A phenylalanine sat near one end of a strand in the target, a Bacteroidota esterase or possibly one domain of it. That strand, a neighbouring helix and several loops formed the site for a 65-residue minibinder.

Target sequence: MERVELNMPEKVLFTTRIPLRITDMNYSGHLGNDAVLSIAHEARIQFFSHFGFTEMNLGGTGIIMADAAIKFISEAFAHEVLDVTMSVDGFTRVGFSLFYHFRSQNRDVAIIRTNIVCFDYENRKVVSLPPHVKDMWI

Starting binder: SDDETIEVSPLQDPDFTVRVYVSFKDGKHTARAEVDKPNVSVKAEFYKDEDGNPILVITFTFKKS

Backbone model:
């Protein structure tokens, strides 16, 4: 398995704020590692909606997640608000990489990457990334 | 430093969820993944970047049935 160095692309496409709740904490009192991908999922839904898409209809196609990578940088706690910044990179004929930068109080909390592949669920096959979707993010 | 279960859904299928079991005990970072579907395999791995930050990678492989 190839080792990944997770760094944010320079172009910011979207920013949102997601308040941390007590249910996001593990029993040690800090943001649970399990909550990181759940919060990233919320951010991804907001990102797609901002551009007029859903996970079920990304320019006429569905999607699958080929992989997820998480870099854990620092702790975060209930009562904090995550600033989530999103970028897109790694375009291929069939997909792209979403990048998520979690910050709180000017601290880096995590960087996440999800590799996304466009998928036709009816025919159960990988399909091309629609060009008009890519054009919105380049 | 706790044992945690991460649930992740690589597909738009409400009946399909992958569980990743992670442990941050005693300075060790380990991960193991399970999936209850014959046409999908999953791998989880921990390592550290050059700055010592832990990185968890979860990779899905989809097989034709």
């Amino acid at each position: 398995m190839e080792r990944v160095e997770l760094n944010m692309p320079e172009k910011v496409l979207f920013t949102t704020r997601i308040p941390l709740r007590i249910t996001d904490m593990n029993y040690s009192g800090h943001l649970g590692n399990d909550a990181v991908l759940s919060i990233a999922h919320e951010a991804r839904i907001q990102f797609f909606s901002h551009f007029g898409f859903t996970e079920m209809n990304l320019g006429g196609t569905g999607i699958i997640m080929a992989d997820a990578a998480i870099k854990f940088i620092s702790e975060a706690f209930a009562h904090e608000v995550l600033d989530v910044t999103m970028s897109v990179d790694g375009f291929t004929r069939v997909g792209f990489s979403l990048f998520y930068h979690f910050r709180s109080q000017n601290r880096d909390v995590a960087i996440i990457r999800t590799n996304i592949v466009c998928f036709d669920y009816e025919n159960r096959k990988v399909v091309s990334l629609p060009p008009h979707v890519k054009d919105m993010w380049i | 430093s706790d044992d945690e279960t991460i649930e992740v859904s690589p597909l738009q299928d409400p009946d399909f969820t992958v569980r990743v079991y992670v442990s941050f005990k005693d300075g060790k970072h380990t991960a193991r993944a399970e999936v209850d579907k014959p046409n999908v395999s999953v791998k989880a791995e921990f390592y550290k970047d050059e700055d010592g930050n832990p990185i968890l990678v979860i990779t899905f492989t989809f097989k034709k049935s």

The binder's strand 5 paired with the target's backbone at A66, A68, I70 and that phenylalanine, F72, while its strand 1 lay against the target's helical N33 and D34. All structures and binding effects were predictions from computer-built interfaces, not measurements. Each variant was compared with the parent sequence, the best design up to that point.

## Variant 1: position 12

Q to P at position 12 was expected to make little difference. In this binder loop, glutamine had touched the target's E55 and Y121 and made a backbone hydrogen bond to Y121. Proline kept E55 but traded Y121 for M56, perhaps an even exchange. The parent sequence stayed.

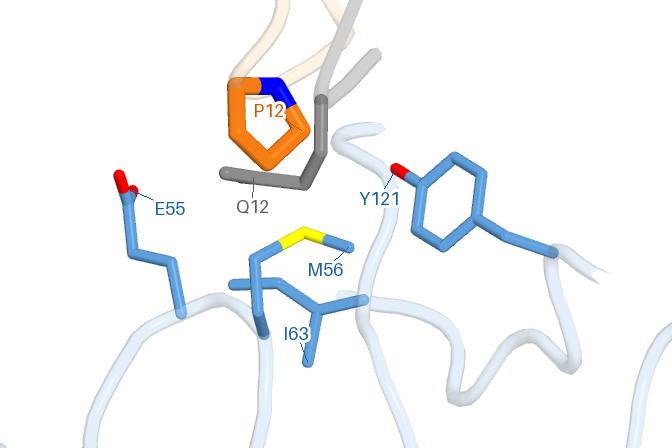
Q to P at position 12 (old side chain gray, new orange), with target E55, M56, I63 and Y121 in blue. Only one of the repeated predictions is pictured each time, with dashes for its possible hydrogen bonds; the text goes by what most predictions agree on, which may be fewer bonds.

## Variant 2: position 6

For I to R at position 6, in strand 1, the prediction was essentially unchanged. Isoleucine had rested on the target's N33 and D34. Arginine formed a salt bridge with D34 but left N33, and the binder's E4 lost contacts with N33 too, possibly cancelling the gain. It was not kept.

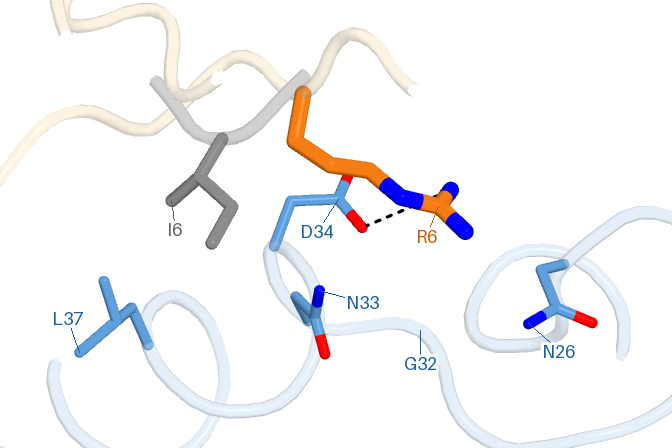
I to R at position 6, near target N33, D34 and L37.

## Variant 3: position 12

Q to K at position 12 was expected neither to help nor to hurt. Lysine preserved glutamine's contacts, reached the target's M56 and formed a salt bridge with its E55. Exposed charge pairs often gain little over contact with water, which may have applied here. Glutamine remained.

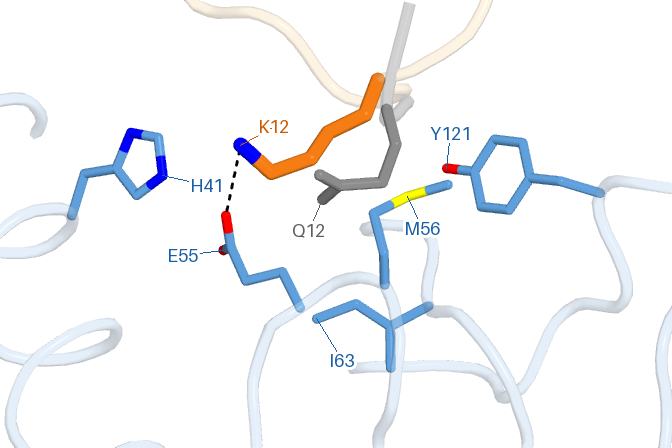
Q to K at position 12, with target E55, M56 and Y121.

## Variant 4: position 12

Y at position 12, in place of Q, left predicted binding about level and was set aside. The ring lay against the target's M56 and Y121, giving up E55 while the backbone bond to Y121 held. This loop position seemed indifferent to quite varied side chains.

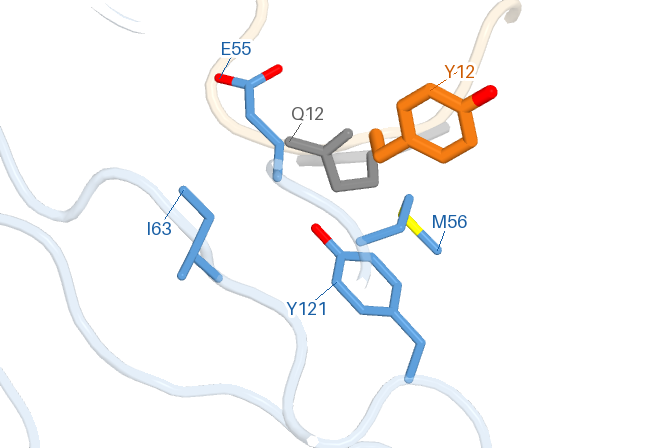
Q to Y at position 12, with target E55, M56 and Y121.

## Variant 5: position 56

L to R at position 56 was expected to hurt and was dropped. This strand 5 residue kept its backbone bond to the target's I70 and gained contact with F72, but the binder's E4 lost hydrogen bonds to the target's N26 and N33. A charge may have been poorly suited to such hydrophobic neighbours.

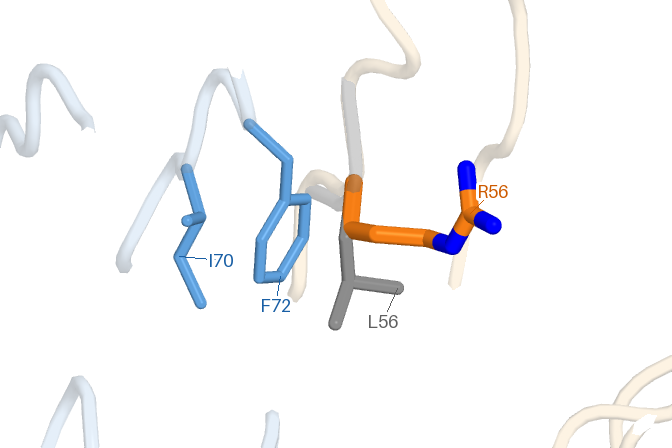
L to R at position 56, beside target I70 and F72.

## Variant 6: positions 4, 45 and 54

Together, E to I at position 4, E to R at position 45 and P to W at position 54 had no clear predicted effect. The binder's I4 lost glutamate's hydrogen bonds to the target's N26 and N33, but also its repulsion from D34. Binder R45 sat near the target's like-charged R3, and W54 lacked proline's packing against target F72. These effects could not be separated, and none of the mutations was kept.

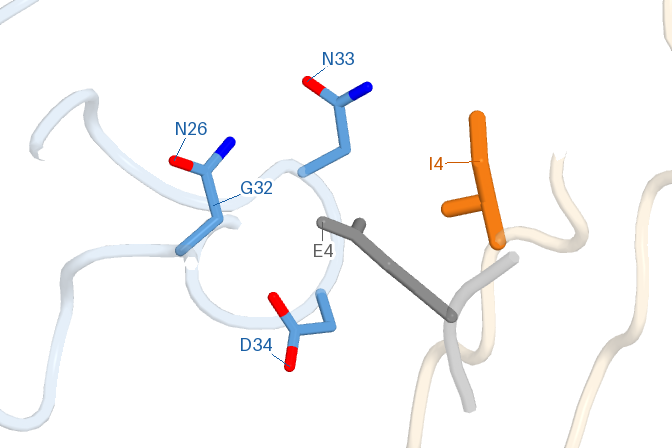
E to I at position 4, with target N26, G32, N33 and D34.

## Variant 7: positions 5, 6 and 11

T to V at position 5, I to M at position 6 and L to S at position 11 were jointly expected to help, giving a new parent sequence. The longer, flexible M6 added the target's L37 to isoleucine's contacts with N33 and D34, while position 5 still only grazed D34. In the binder's loop, position 11 moved from the target's I64 to Y121, and D13 gained a salt bridge with target R124. Better hydrophobic packing was plausible, but no single mutation could be credited.

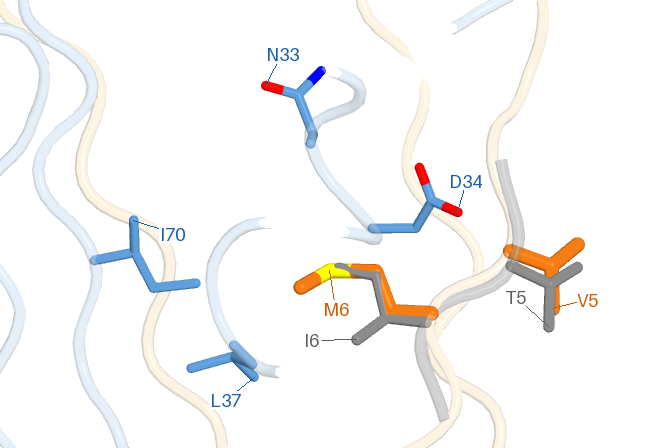
I to M at position 6 and T to V at position 5, near target N33, D34, L37 and I70.

## Variant 8: position 62

Predicted binding barely moved with F to W at position 62, in strand 5. Phenylalanine had packed against the target's I64, whereas the bulkier tryptophan only brushed M65. The extra ring surface apparently found no use, and the parent sequence stood.

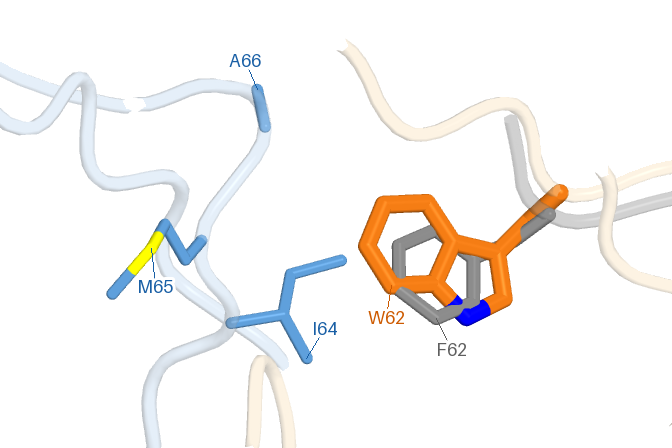
F to W at position 62, with target I64, M65 and A66.

## Variant 9: position 62

F to Y at position 62 was expected to help. Tyrosine retained the packing on the target's I64 and added a hydrogen bond to the backbone of M65, probably through its hydroxyl. The binder's S11 and D13 also gained contact with the target's I64 and Y121, respectively. Adding a polar bond without sacrificing ring contact likely explained the gain, and Y62 was carried forward.

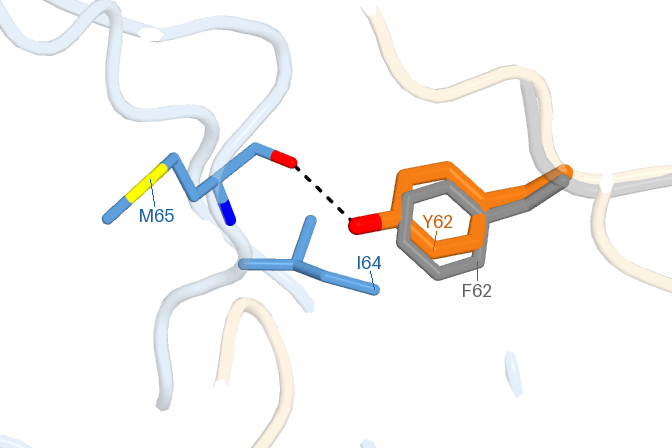
F to Y at position 62, with target I64 and M65.

## Variant 10: position 58

The mutation I to M at position 58 was expected to hurt, so it was discarded. Methionine kept the backbone bond to the target's A68 and added packing on L37 and A68, but the binder's E4 and F24 lost contacts with target N33. The longer side chain may have crowded that region, and β-branched isoleucine generally suits a strand better.

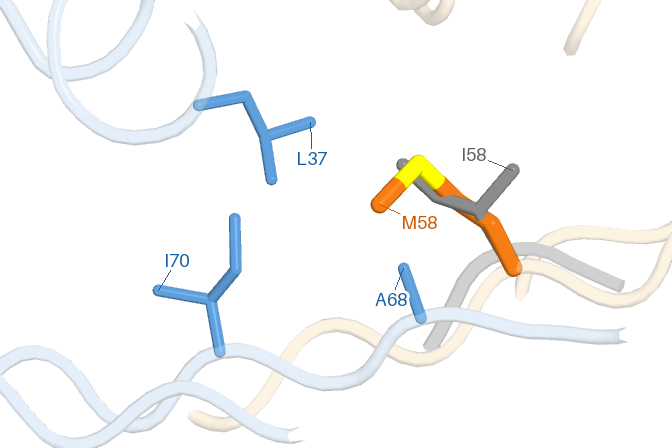
I to M at position 58, with target L37, A68 and I70.

## Variant 11: positions 46, 47 and 55

Combining F to V at position 46, Y to M at position 47 and I to N at position 55 was expected to have little net effect. The binder's V46 lost the target's F72, its M47 kept target R3 but lost V4, and its N55 still touched target K71. The contacts did not explain why these losses were tolerated. The parent sequence was retained.

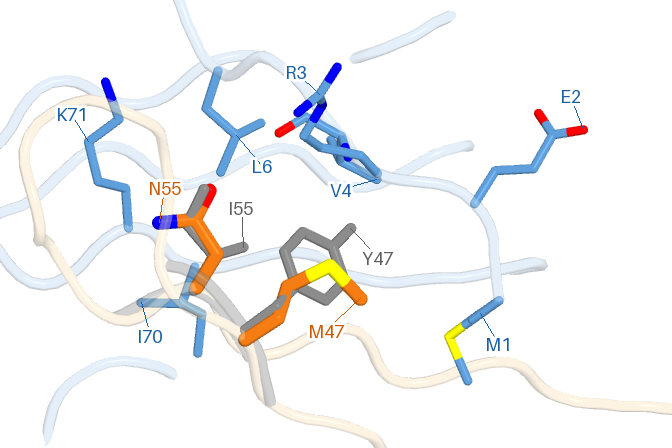
I to N at position 55 and Y to M at position 47, near target R3, V4 and K71.

## Variant 12: positions 4, 5 and 24

E to Q at position 4, V to A at position 5 and F to I at position 24 were expected to hurt as a set and were not adopted. The binder's Q4 lacked glutamate's hydrogen bonds to the target's N26 and N33, its I24 lost N33, and position 5 remained marginal. A looser hold on N33 was a possible cause, though position 4 had lost the same bonds in variant 6 without a net penalty.

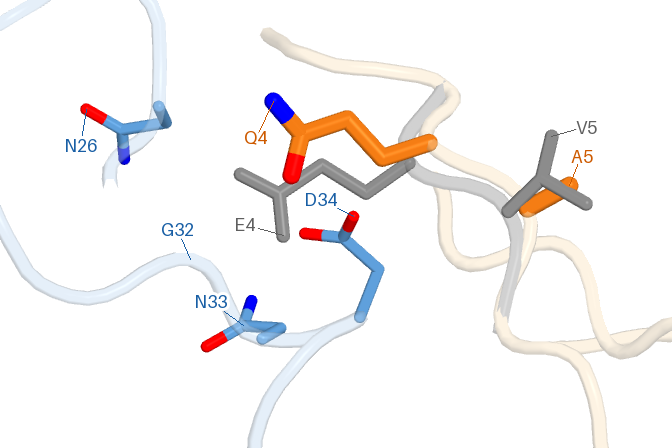
E to Q at position 4 and V to A at position 5, near target N26, N33 and D34.

## Variant 13: position 64

With K to D at position 64, a mutation expected to help, the parent sequence changed again. Neither residue in this binder loop touched the target steadily, so local contacts offered no explanation. Elsewhere, the binder's K48 gained packing on the target's M1 and a backbone bond with V4, while binder Y47 shifted from target R3 to E2. The charge reversal may have acted indirectly.

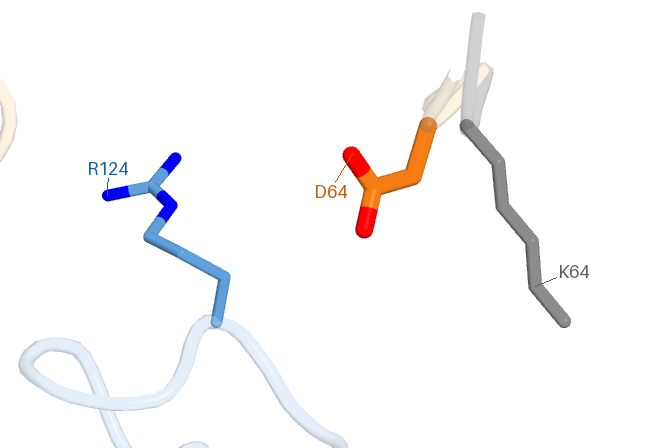
K to D at position 64, shown with target R124.

## Variant 14: position 54

On its own, P to W at position 54 was expected to hurt, and proline stayed. Tryptophan preserved the backbone bond to the target's F72 but not the packing against it, and the binder's K48 lost its new contacts. The compact proline probably fitted better. In variant 6, the accompanying mutations or the different parent sequence may have hidden this cost.

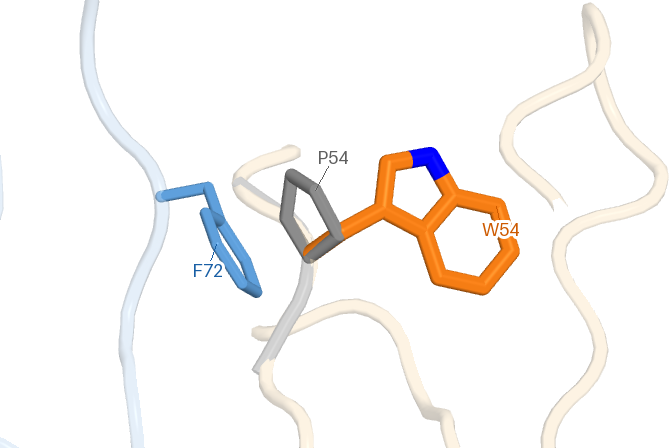
P to W at position 54, beside target F72.

## Variant 15: position 6

M to N at position 6 was expected to hurt badly and was rejected. In the parent sequence, methionine spanned the target's N33, D34, L37 and I70. The short, polar asparagine touched only D34, and the binder's F24 lost the target's N33 and F72. This suggested a need for nonpolar bulk, which isoleucine and even arginine's long stem had partly supplied.

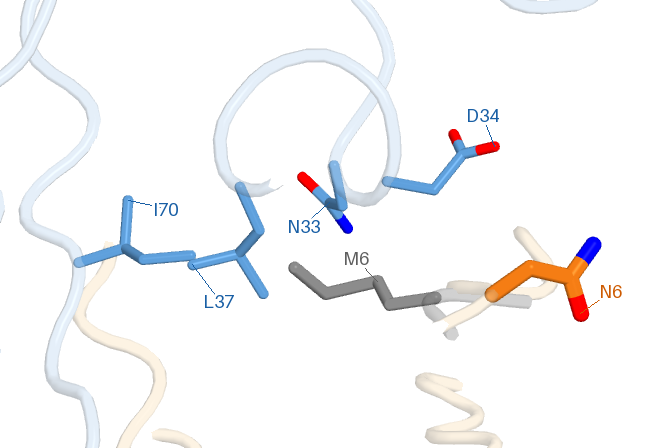
M to N at position 6, with target N33, D34, L37 and I70.

## Variant 16: positions 13, 58 and 64

The combination of D to P at position 13, I to V at position 58 and D to T at position 64 was expected to hurt. The binder's P13 touched the target's M56 but gave up Y121 and the salt bridge with R124. Its V58 kept the backbone bond to target A68, and T64 made no lasting contact. The lost charge pair was one candidate cause among several. All three mutations were dropped.

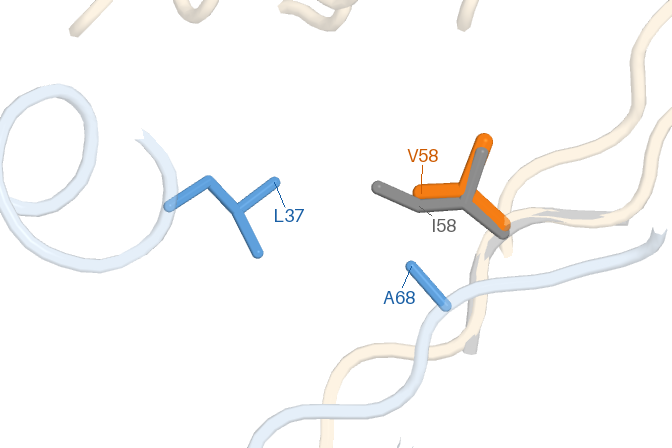
I to V at position 58, with target L37 and A68.

## Variant 17: positions 6, 46 and 60

M to R at position 6, F to I at position 46 and F to Y at position 60 were collectively expected to hurt, leaving the parent sequence in place. The binder's R6 only skimmed the target's D34 and L37, without the salt bridge of variant 2, and its I46 lost target F72. Binder Y60 matched phenylalanine's contacts with target M65, A66 and D67, so suspicion fell more on the other two mutations.

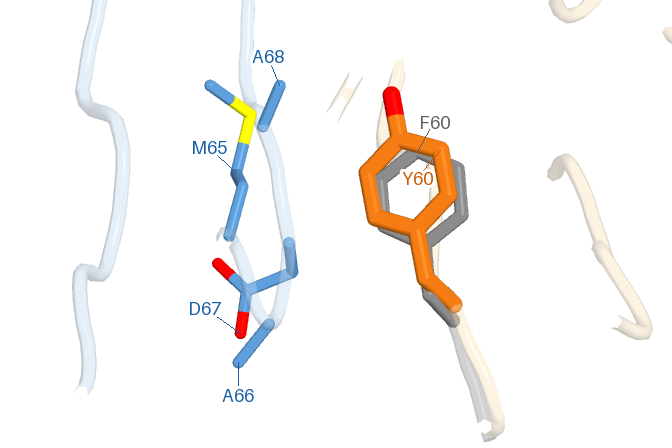
F to Y at position 60, along target M65, A66, D67 and A68.

## Variant 18: position 13

D to Y at position 13 was expected to hurt and went no further. Tyrosine kept the target's Y121 and reached M56, but could not replace the salt bridge with R124, and the binder's Q12 lost its hold on Y121. As variant 16 had hinted, this loop position seemed to prefer a negative charge.

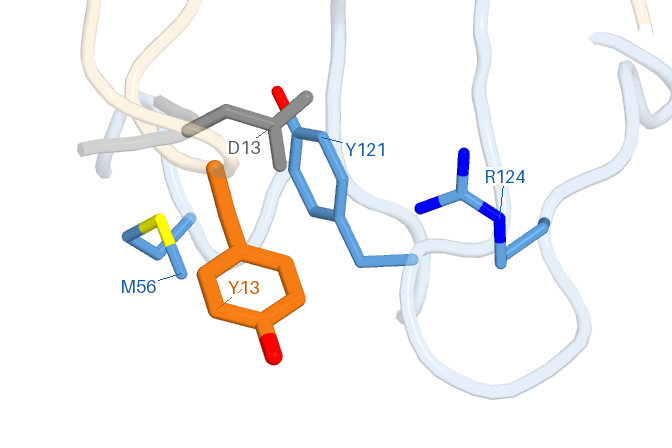
D to Y at position 13, with target M56, Y121 and R124.

## Variant 19: position 46

F to L at position 46, in strand 4, was expected to hurt, so phenylalanine was kept. Leucine lost the ring's contact with the target's F72, and the binder's Y47 lost target E2 and V4. Aromatic packing probably contributed here, although variant 11 had lost it without a net cost alongside other mutations.

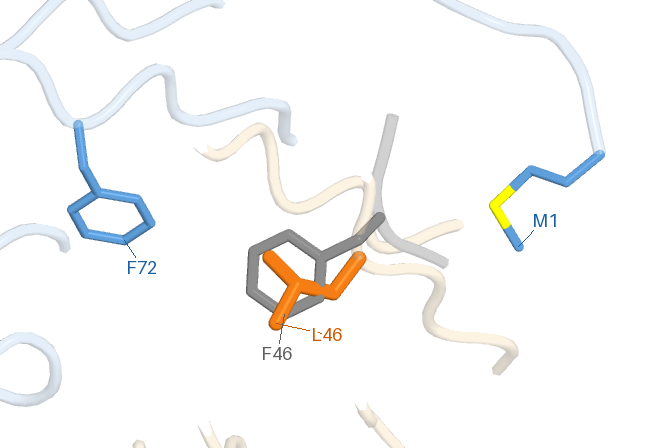
F to L at position 46, with target M1 and F72.

## What the predictions favored

The best design came from variant 13 and was predicted to bind far better than the start, with a confidently modelled interface. It carried the new binder residues V5, M6, S11, Y62 and D64.

Final binder: SDDEVMEVSPSQDPDFTVRVYVSFKDGKHTARAEVDKPNVSVKAEFYKDEDGNPILVITFTYKDS

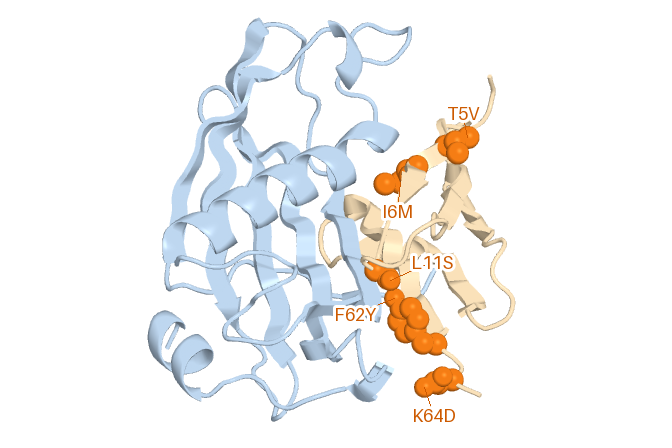
The final complex, with the target pale blue, the binder pale orange and side chains changed from the start as orange spheres.

The predictions favored a binder that paired its backbone with the target strand through P54, L56, I58 and F60. On that frame, position 6 called for a long hydrophobic side chain reaching the target's L37 and I70. Position 62 preferred tyrosine, which covered target I64 and bonded to the M65 backbone, and position 13 preferred an acid facing target R124. Around the target's F72, compact P54 and aromatic F46 were favored. Binder D64 was preferred to lysine for unclear reasons, position 12 was tolerant, and the roles of E4, V5 and S11 were never isolated.

The clearest thing to avoid was a short polar residue at binder position 6. The predictions also disfavored arginine at 56, methionine at 58, tryptophan at 54, leucine at 46 and tyrosine at 13. Extra contacts or salt bridges did not reliably improve predicted binding, especially when nearby interactions were lost in exchange.